Minibinder variants against a Phaeodactylibacter helix-turn-helix transcriptional regulator

The target was a helix-turn-helix transcriptional regulator from Phaeodactylibacter sp., possibly one domain of it.

Target sequence: MAMYISKNINFLRKGLGFTQGDVAEKIGKTIATVSDYEKGRSLPPLDITVKLCNLFGVTLDELVSRDLAREGYSPQQPLPKEHTDKGNPELLNRLLVQKLEEVAEELKENYPEAYRKLKLEELIRKGK

Starting binder sequence: SNPPEEPARTLAEILKNTGPEVTPEDAILFIDVVMKGIREARDPKIRQMAFDVLGAFLDKLEAQ

Modelled complex:
């Protein structure tokens, strides 16, 4: 499972004709920071990721989870209204709970103060 | 300007405005992205923002 955010930032920026300086100015960062995002040296935090989504006219799931360059992304094409059966099979919810349990173990061991502030344990219990 | 201790509320508001309904598969991918950011962050302030982002996202998942 690969993250596409760095590739997509580069692809969308060039497709809209922005320089790295233009993007840096719009998101309140430096050119060096934008370069690091595009090269995969740093991951933008969510507030910056959302600013990029707004700047580029894409959703969060488009920016993060899809290889837009490989798909031949067209910013004028709306999402289809077709119902895909992505909604709520019990297997997918079990996989999500398992992911949350894995994350909870990692945070509990490595970042116990941050773990205590998150509602992971409660959410895992509710998902079971 | 908003104080730093309110980033989770601001991020939750941004999440509501940016995307369609979050599927379990997309949630798994988003969590993986945020966890990679937590592991790789050099700046504790950026890591804390990633924790706040995760918290806001978990609140969105709970609401669905």
């Amino acid at each position: 499972m690969a993250m596409y955010i760095s590739k997509n930032i580069n692809f969308l920026r060039k497709g809209l004709g922005f320089t790295q300086g233009d993007v840096a100015e719009k998101i309140g960062k430096t050119i060096a920071t934008v370069s690091d995002y595009e090269k995969g040296r740093s991951l933008p935090p969510l507030d910056i990721t959302v600013k990029l989504c707004n700047l580029f006219g894409v959703t969060l799931d488009e920016l993060v989870s899809r290889d837009l360059a490989r798909e031949g992304y067209s910013p004028q094409q709306p999402l289809p209204k077709e119902h895909t059966d992505k909604g709520n099979p019990e297997l997918l919810n079990r996989l999500l709970v398992q992911k949350l349990e894995e994350v909870a173990e990692e945070l509990k061991e490595n970042y116990p103060e941050a773990y205590r502030k998150l509602k992971l344990e409660e959410l895992i219990r509710k998902g079971k | 300007s908003n104080p730093p201790e309110e980033p989770a509320r601001t991020l939750a508001e941004i999440l509501k405005n940016t995307g369609p309904e979050v599927t379990p598969e997309d949630a798994i991918l988003f969590i993986d992205v945020v966890m990679k950011g937590i592991r790789e962050a050099r700046d504790p302030k950026i890591r804390q923002m990633a924790f706040d982002v995760l918290g806001a996202f978990l609140d969105k998942l709970e609401a669905q």

All structures and binding effects described here were predicted by computation, not measured.

The first variant changed binder isoleucine 31 to glutamine and arginine 39 to valine, and was far less likely to bind than the starting design, by the model. In the second helix, Ile31 had rested against target Lys99, and Arg39 had formed a salt bridge with target Glu106. The variant could not be placed reliably. Losing either the greasy contact or the charge pair could have been responsible.

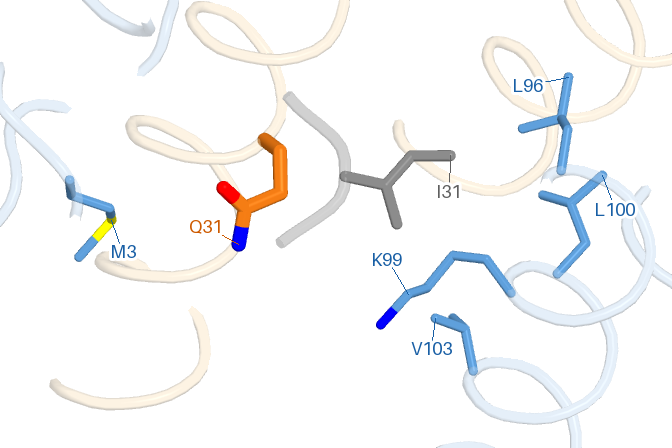
Isoleucine 31 to glutamine, overlaid on the earlier pose near target Lys99 and Val103, with the old side chain gray, the new one orange and target residues blue. In every panel, a dashed line is a polar contact in that particular model; the text follows the consensus of the predictions, so the two can differ.

Changing leucine 11 to alanine and leucine 15 to isoleucine left predicted affinity about the same. Neither first-helix leucine had steadily touched the target. The binder shifted, Ile15 grazed target Leu46 and binder Arg47 gained a hydrogen bond to target Tyr111, but the starting design remained the incumbent.

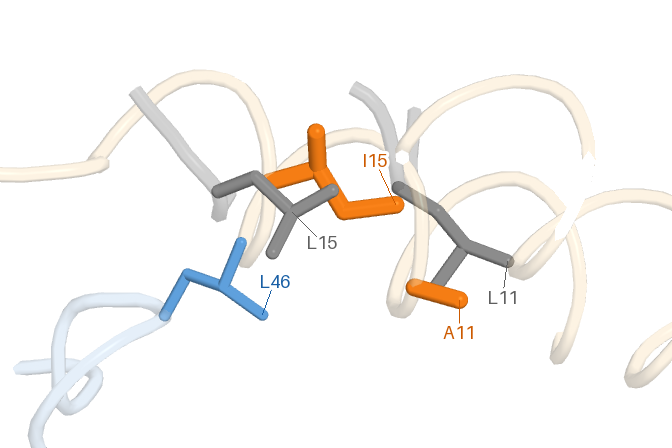
Leucine 11 to alanine and leucine 15 to isoleucine near target Leu46, with the old binder overlaid on the new pose.

A variant with aspartate 32 to glutamine, arginine 47 to lysine and leucine 58 to tyrosine was far inferior by the score. The original residues had made a salt bridge to target Lys99, a contact with target Tyr111 and contacts with target Leu120 and Leu123, respectively. No dependable complex emerged. Neutralizing the aspartate or crowding the leucines with a bulky ring might each have contributed.

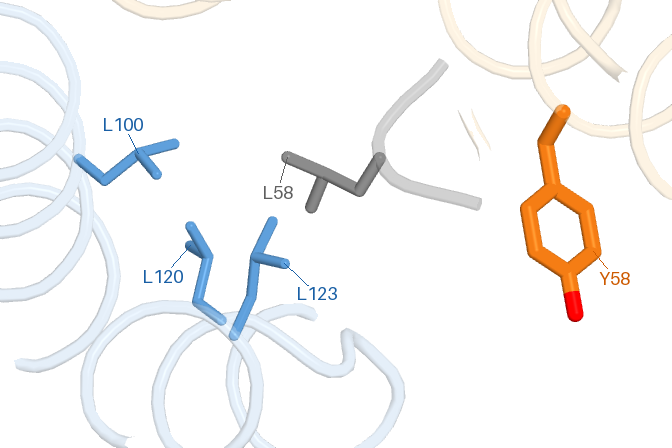
Leucine 58 to tyrosine, overlaid on the earlier pose among target Leu100, Leu120 and Leu123.

Leucine 15 to histidine, glycine 19 to alanine and arginine 47 to proline were together expected to reduce affinity greatly. In a shifted pose, His15 stayed off the target, Ala19 in the loop brushed target Asp47, and Pro47 kept only a trace of the arginine's contact with target Tyr111. Proline could have disturbed the third helix, though its effect was not isolated.

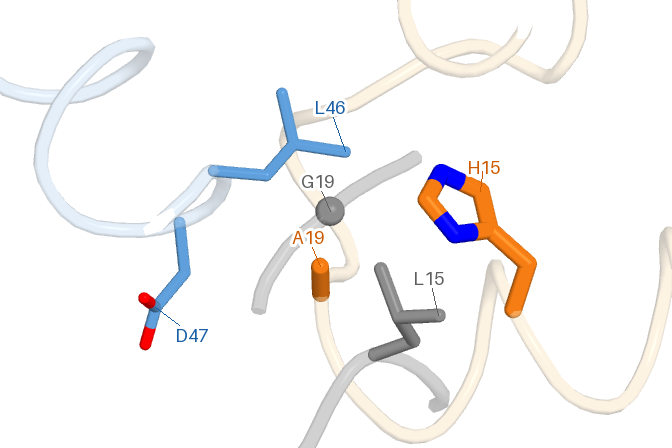
Leucine 15 to histidine and glycine 19 to alanine near target Leu46 and Asp47, with the old binder overlaid on the new pose.

Isoleucine 14 to valine was level with the incumbent by the score and was not kept. Neither side chain held a steady contact from this first-helix position, which probably explained why losing one carbon mattered little.

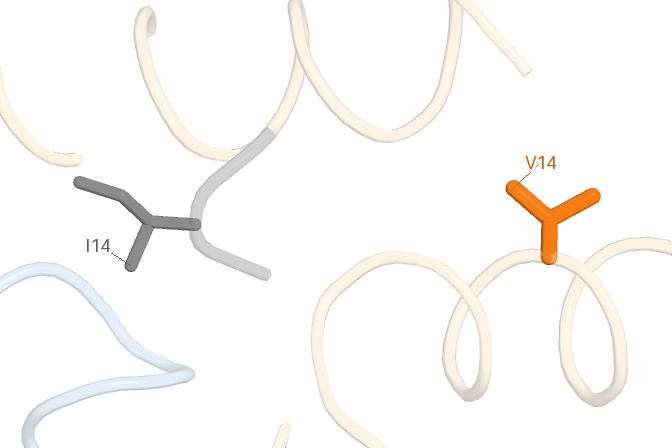
Isoleucine 14 to valine, with the old binder overlaid on the new pose and no target residue close enough to draw.

With leucine 11 to asparagine, glycine 37 to methionine and arginine 39 to histidine, the binder was much less likely to bind, by the model. Its placement became uncertain. Only Arg39 had been a steady contact, and the shorter, mostly neutral histidine was a poor prospect for pairing with target Glu106. The other edits might also have upset the binder's own fold.

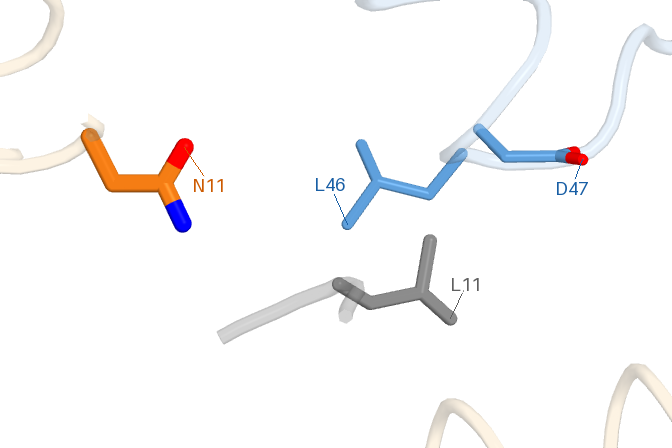
Leucine 11 to asparagine, overlaid on the earlier pose near target Leu46 and Asp47.

Methionine 49 to glutamate and glutamate 62 to alanine, both in the third helix, were expected to enhance affinity, and this variant became the incumbent. Position 49 stayed clear of the target. Glu62 had leaned on target Leu123, whereas Ala62, in a shifted pose, made a hydrogen bond through its backbone to target Lys126. Removing a charge beside a leucine may have helped, but neither edit was tested alone.

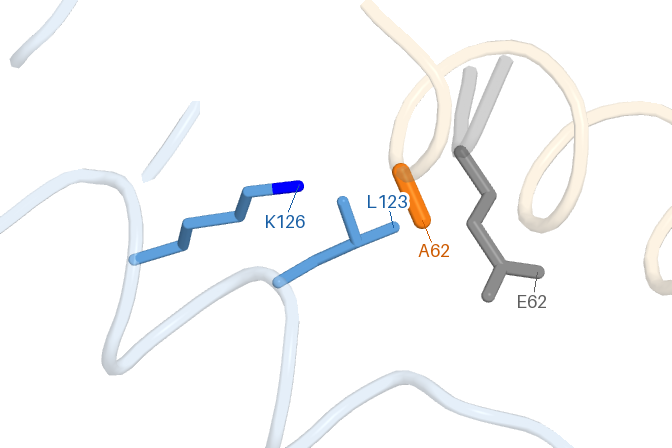
Glutamate 62 to alanine beside target Leu123 and Lys126, with the old binder overlaid on the new pose.

Aspartate 59 to proline was far superior by the score and was carried forward. In the incumbent, this third-helix aspartate had formed a salt bridge with target Lys119, while proline made no lasting contact. Elsewhere, binder Thr10, Leu54 and Leu61 gained contacts with target Ile5, Leu118 and Leu96, respectively, and binder Phe51 lost target Leu107. The benefit may have come from this repacking, since the local contacts did not explain it.

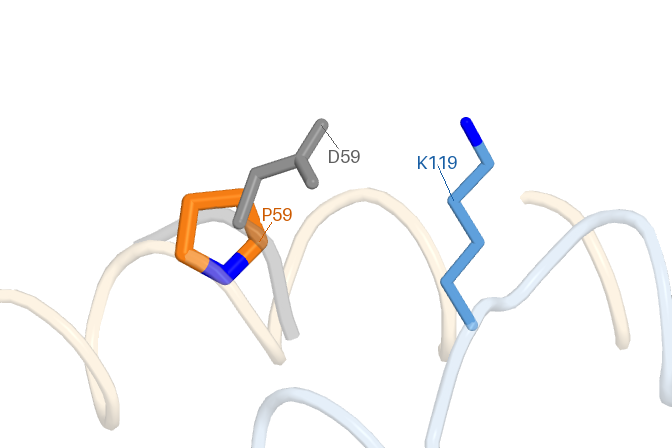
Aspartate 59 to proline near target Lys119.

Proline 4 to glutamine, proline 7 to isoleucine and proline 59 back to aspartate made the binder more likely to bind, by the model, and gave a new incumbent. In the first helix, Pro7 had only skimmed target Val64 and Ser65, but Ile7 settled against target Tyr4 and Ser65. Binder Pro3 also reached that tyrosine, and binder Glu6 reached target Met1. Gln4 and Asp59 made no steady contacts, and the recent gains at binder Leu54 and Leu61 disappeared. Closer packing of the first helix plausibly outweighed those losses, and proline was evidently not required at 59.

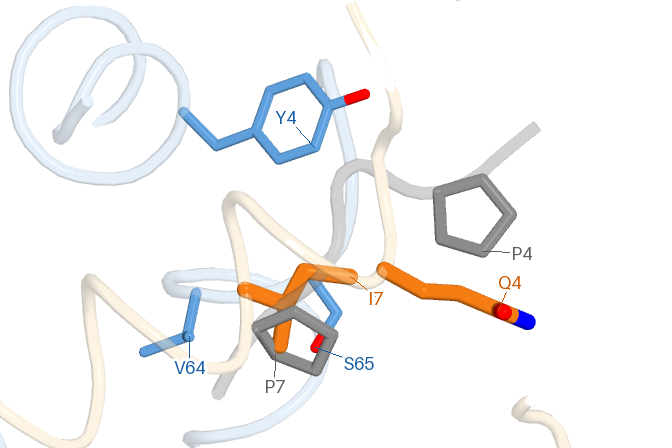
Proline 7 to isoleucine and proline 4 to glutamine, with target Tyr4, Val64 and Ser65.

Asparagine 17 to valine was expected to reduce affinity. Late in the first helix, Asn17 had touched target Pro45 and hydrogen-bonded to the backbone of target Leu43. Valine kept the proline contact but had no polar side chain for the bond. Binder Pro3, Glu6 and Ile7 also lost contacts with target Met1 or Tyr4, suggesting that the asparagine helped position the helix.

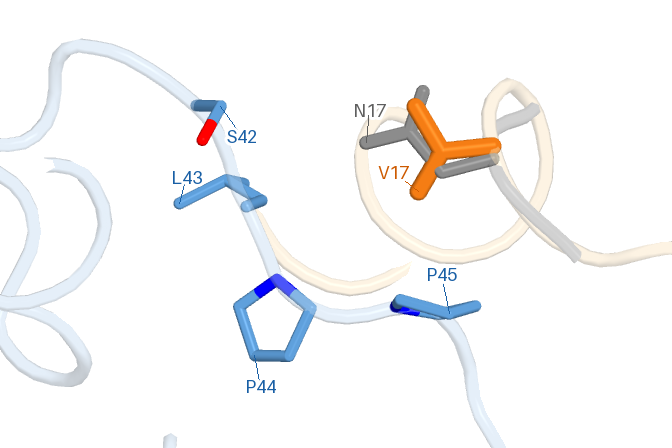
Asparagine 17 to valine beside the target loop from Ser42 to Pro45.

Glutamate 6 to glutamine with isoleucine 14 to methionine made no real difference by the score, so the incumbent stayed. Gln6 traded the contact with target Met1 for glancing ones with target Ala2 and Met3. Ile14 by now lay against target Pro45 and Leu46, and the longer methionine added target Thr49 without evident benefit.

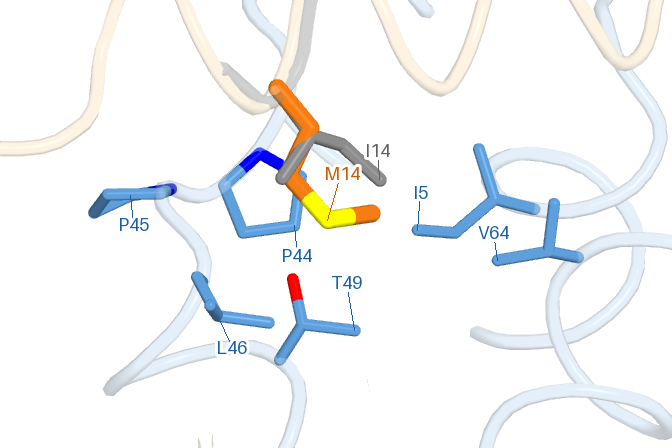
Isoleucine 14 to methionine, with target Pro45, Leu46 and Thr49.

Glutamate 13 to lysine proved inferior by the score. Both side chains touched target Leu43 from the first helix, and lysine also reached target Met3, while binder Ile7 lost target Tyr4. That loss or the reversed charge may have mattered, although the glutamate had no salt bridge to the target to lose.

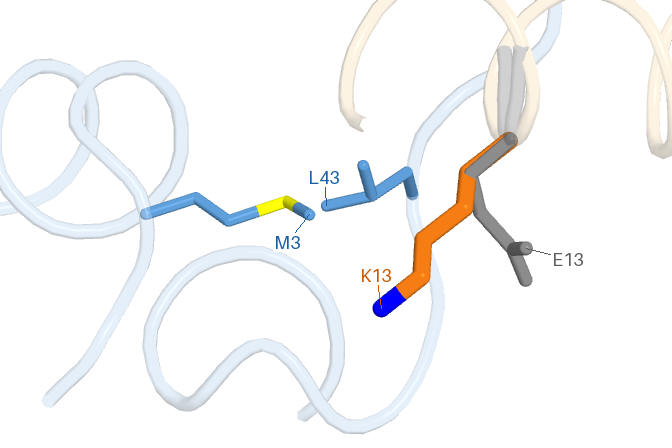
Glutamate 13 to lysine near target Met3 and Leu43.

Combining glutamate 6 to aspartate, alanine 27 to arginine and arginine 47 to lysine was expected to reduce affinity sharply. Asp6 left target Met1 and only grazed target Met3, Arg27 lost the alanine's contact with target Leu96, and Lys47 still met target Tyr111. Binder Asn17 and Thr18 lost their hydrogen bonds to the target backbone, although new backbone bonds formed with target Leu46. A long, charged residue in place of a small one facing leucine was a plausible but unproven cause.

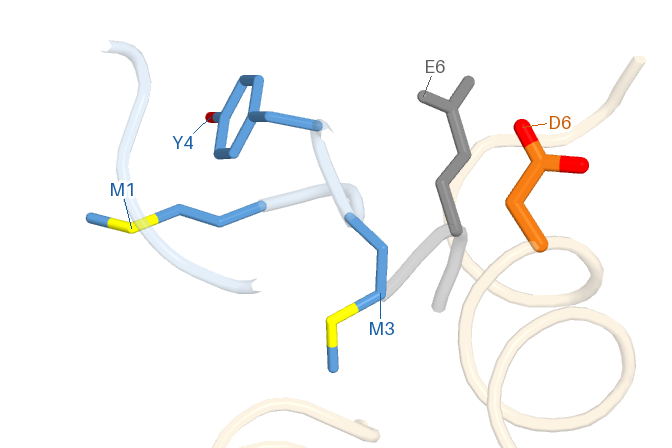
Glutamate 6 to aspartate, with target Met1, Met3 and Tyr4.

After arginine 9 to isoleucine and methionine 35 to asparagine, the binder was about as likely to bind, by the model, and neither edit was kept. Ile9 gave up target Met1 and barely reached target Met3. In the second helix, Met35 had spanned target Val103, Glu106 and Leu107. Asn35 kept the valine and hydrogen-bonded to the glutamate, perhaps offsetting the lost packing.

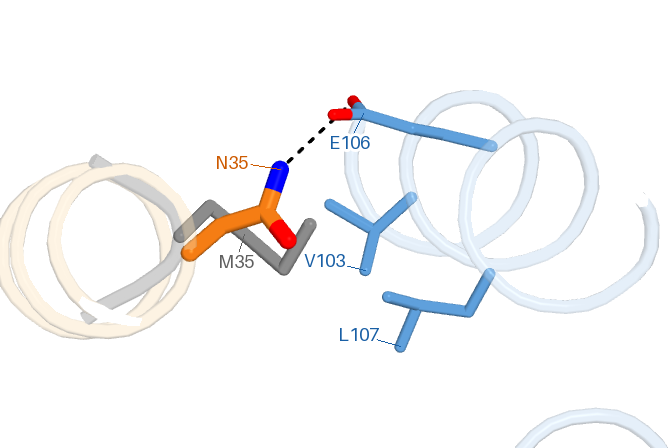
Methionine 35 to asparagine, with target Val103, Glu106 and Leu107.

Asparagine 17 to arginine, isoleucine 28 to tyrosine and lysine 36 to asparagine gave a far inferior variant by the score. Arg17 touched target Leu43 and Pro45 but, like valine earlier, lacked the hydrogen bond. Tyr28 retained the isoleucine's contacts with target Leu95, Leu96 and Lys99, while Asn36 forfeited a salt bridge to target Asp61. Several first-helix contacts also vanished. The two missing polar links offered the likeliest explanation.

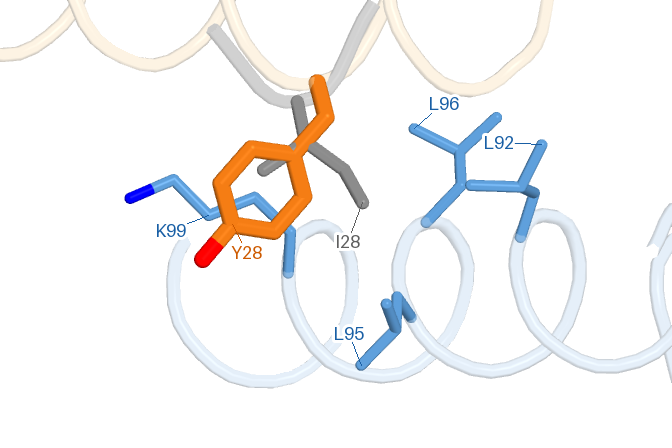
Isoleucine 28 to tyrosine among target Leu92, Leu95, Leu96 and Lys99.

Arginine 39 to methionine and phenylalanine 51 to histidine were expected to reduce affinity substantially. The variant found no convincing position on the target. Methionine could not supply a salt bridge to target Glu106, and histidine was a more polar replacement for a third-helix ring that had nestled among target Leu107, Tyr111 and Ala114. Either loss might have sufficed.

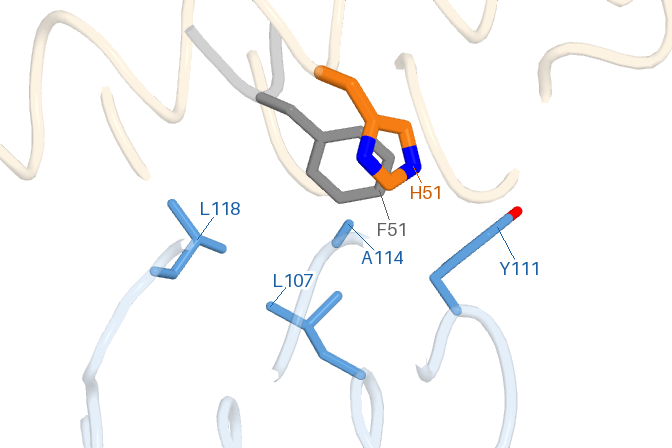
Phenylalanine 51 to histidine, overlaid on the earlier pose with target Leu107, Tyr111, Ala114 and Leu118.

Glutamate 6 to lysine and isoleucine 7 to valine roughly matched the incumbent by the score and did not replace it. Lys6 kept target Met1 and added target Tyr4. The smaller Val7 exchanged that tyrosine for target Val64, and binder Pro3 lost the tyrosine too, so the changes may have balanced out.

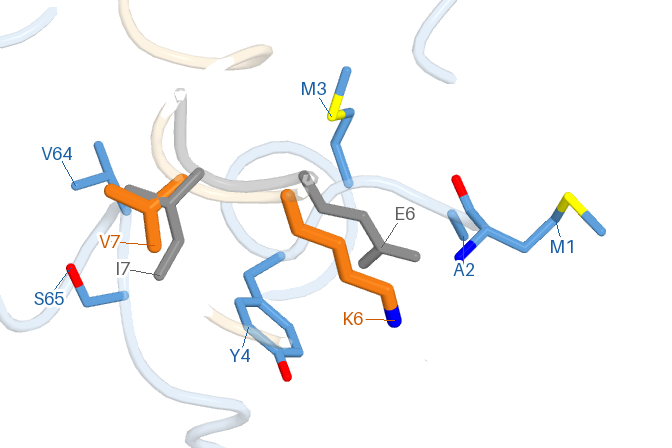
Glutamate 6 to lysine and isoleucine 7 to valine, with target Met1, Tyr4, Val64 and Ser65.

Glutamate 6 to isoleucine alone was expected to leave affinity essentially unchanged and was not adopted. Isoleucine preserved the contact with target Met1 and added target Tyr4, which suggested that neither a negative charge nor extra packing counted for much here.

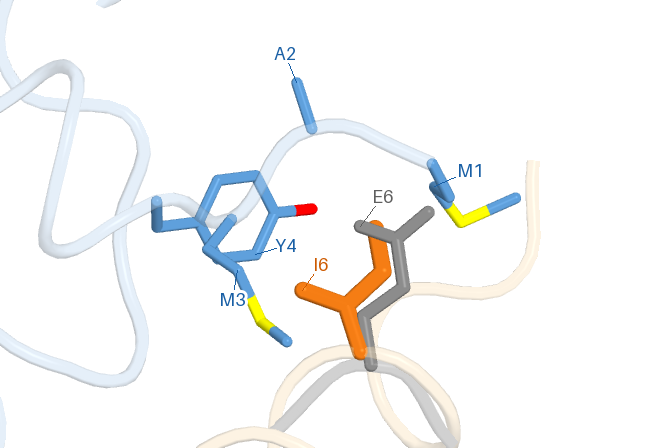
Glutamate 6 to isoleucine beside the target stretch from Met1 to Tyr4.

The best design overall carried proline 4 to glutamine, proline 7 to isoleucine, methionine 49 to glutamate and glutamate 62 to alanine, with aspartate restored at 59. It was far superior to the start by the score, and its interface was modelled with confidence.

Final binder sequence: SNPQEEIARTLAEILKNTGPEVTPEDAILFIDVVMKGIREARDPKIRQEAFDVLGAFLDKLAAQ

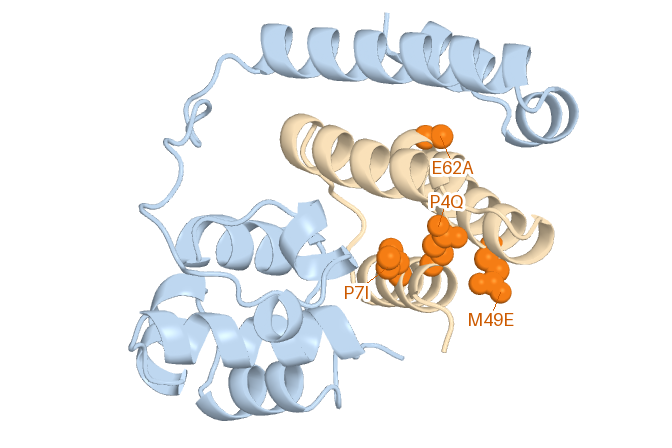
The whole final complex, with the target pale blue, the binder pale orange and side chains that differ from the start as orange spheres.

The predictions favored a binder that engaged this target with all three helices. In the first, they favored a branched hydrophobic residue at 7 near target Ser65, glutamate over lysine at 13, and Asn17 bonding to the backbone of target Leu43. The best design's second helix set Ala27 and Ile28 against target Leu96, flanked by three salt bridges: binder Asp32 to target Lys99, binder Lys36 to target Asp61 and binder Arg39 to target Glu106. Its third helix placed Arg47 and the aromatic Phe51 against target Tyr111, Leu58 among target Leu118, Leu120 and Leu123, and a small Ala62 by target Lys126.

Binder positions 6, 14 and 35 appeared tolerant, and added contacts alone did not guarantee a predicted gain. The clearest things to avoid were valine at 17 and lysine at 13, each tested singly. The predictions also disfavored every variant that replaced Asp32, Lys36, Arg39 or Arg47, or that put arginine at 27, histidine at 51 or tyrosine at 58, though those edits always came with others.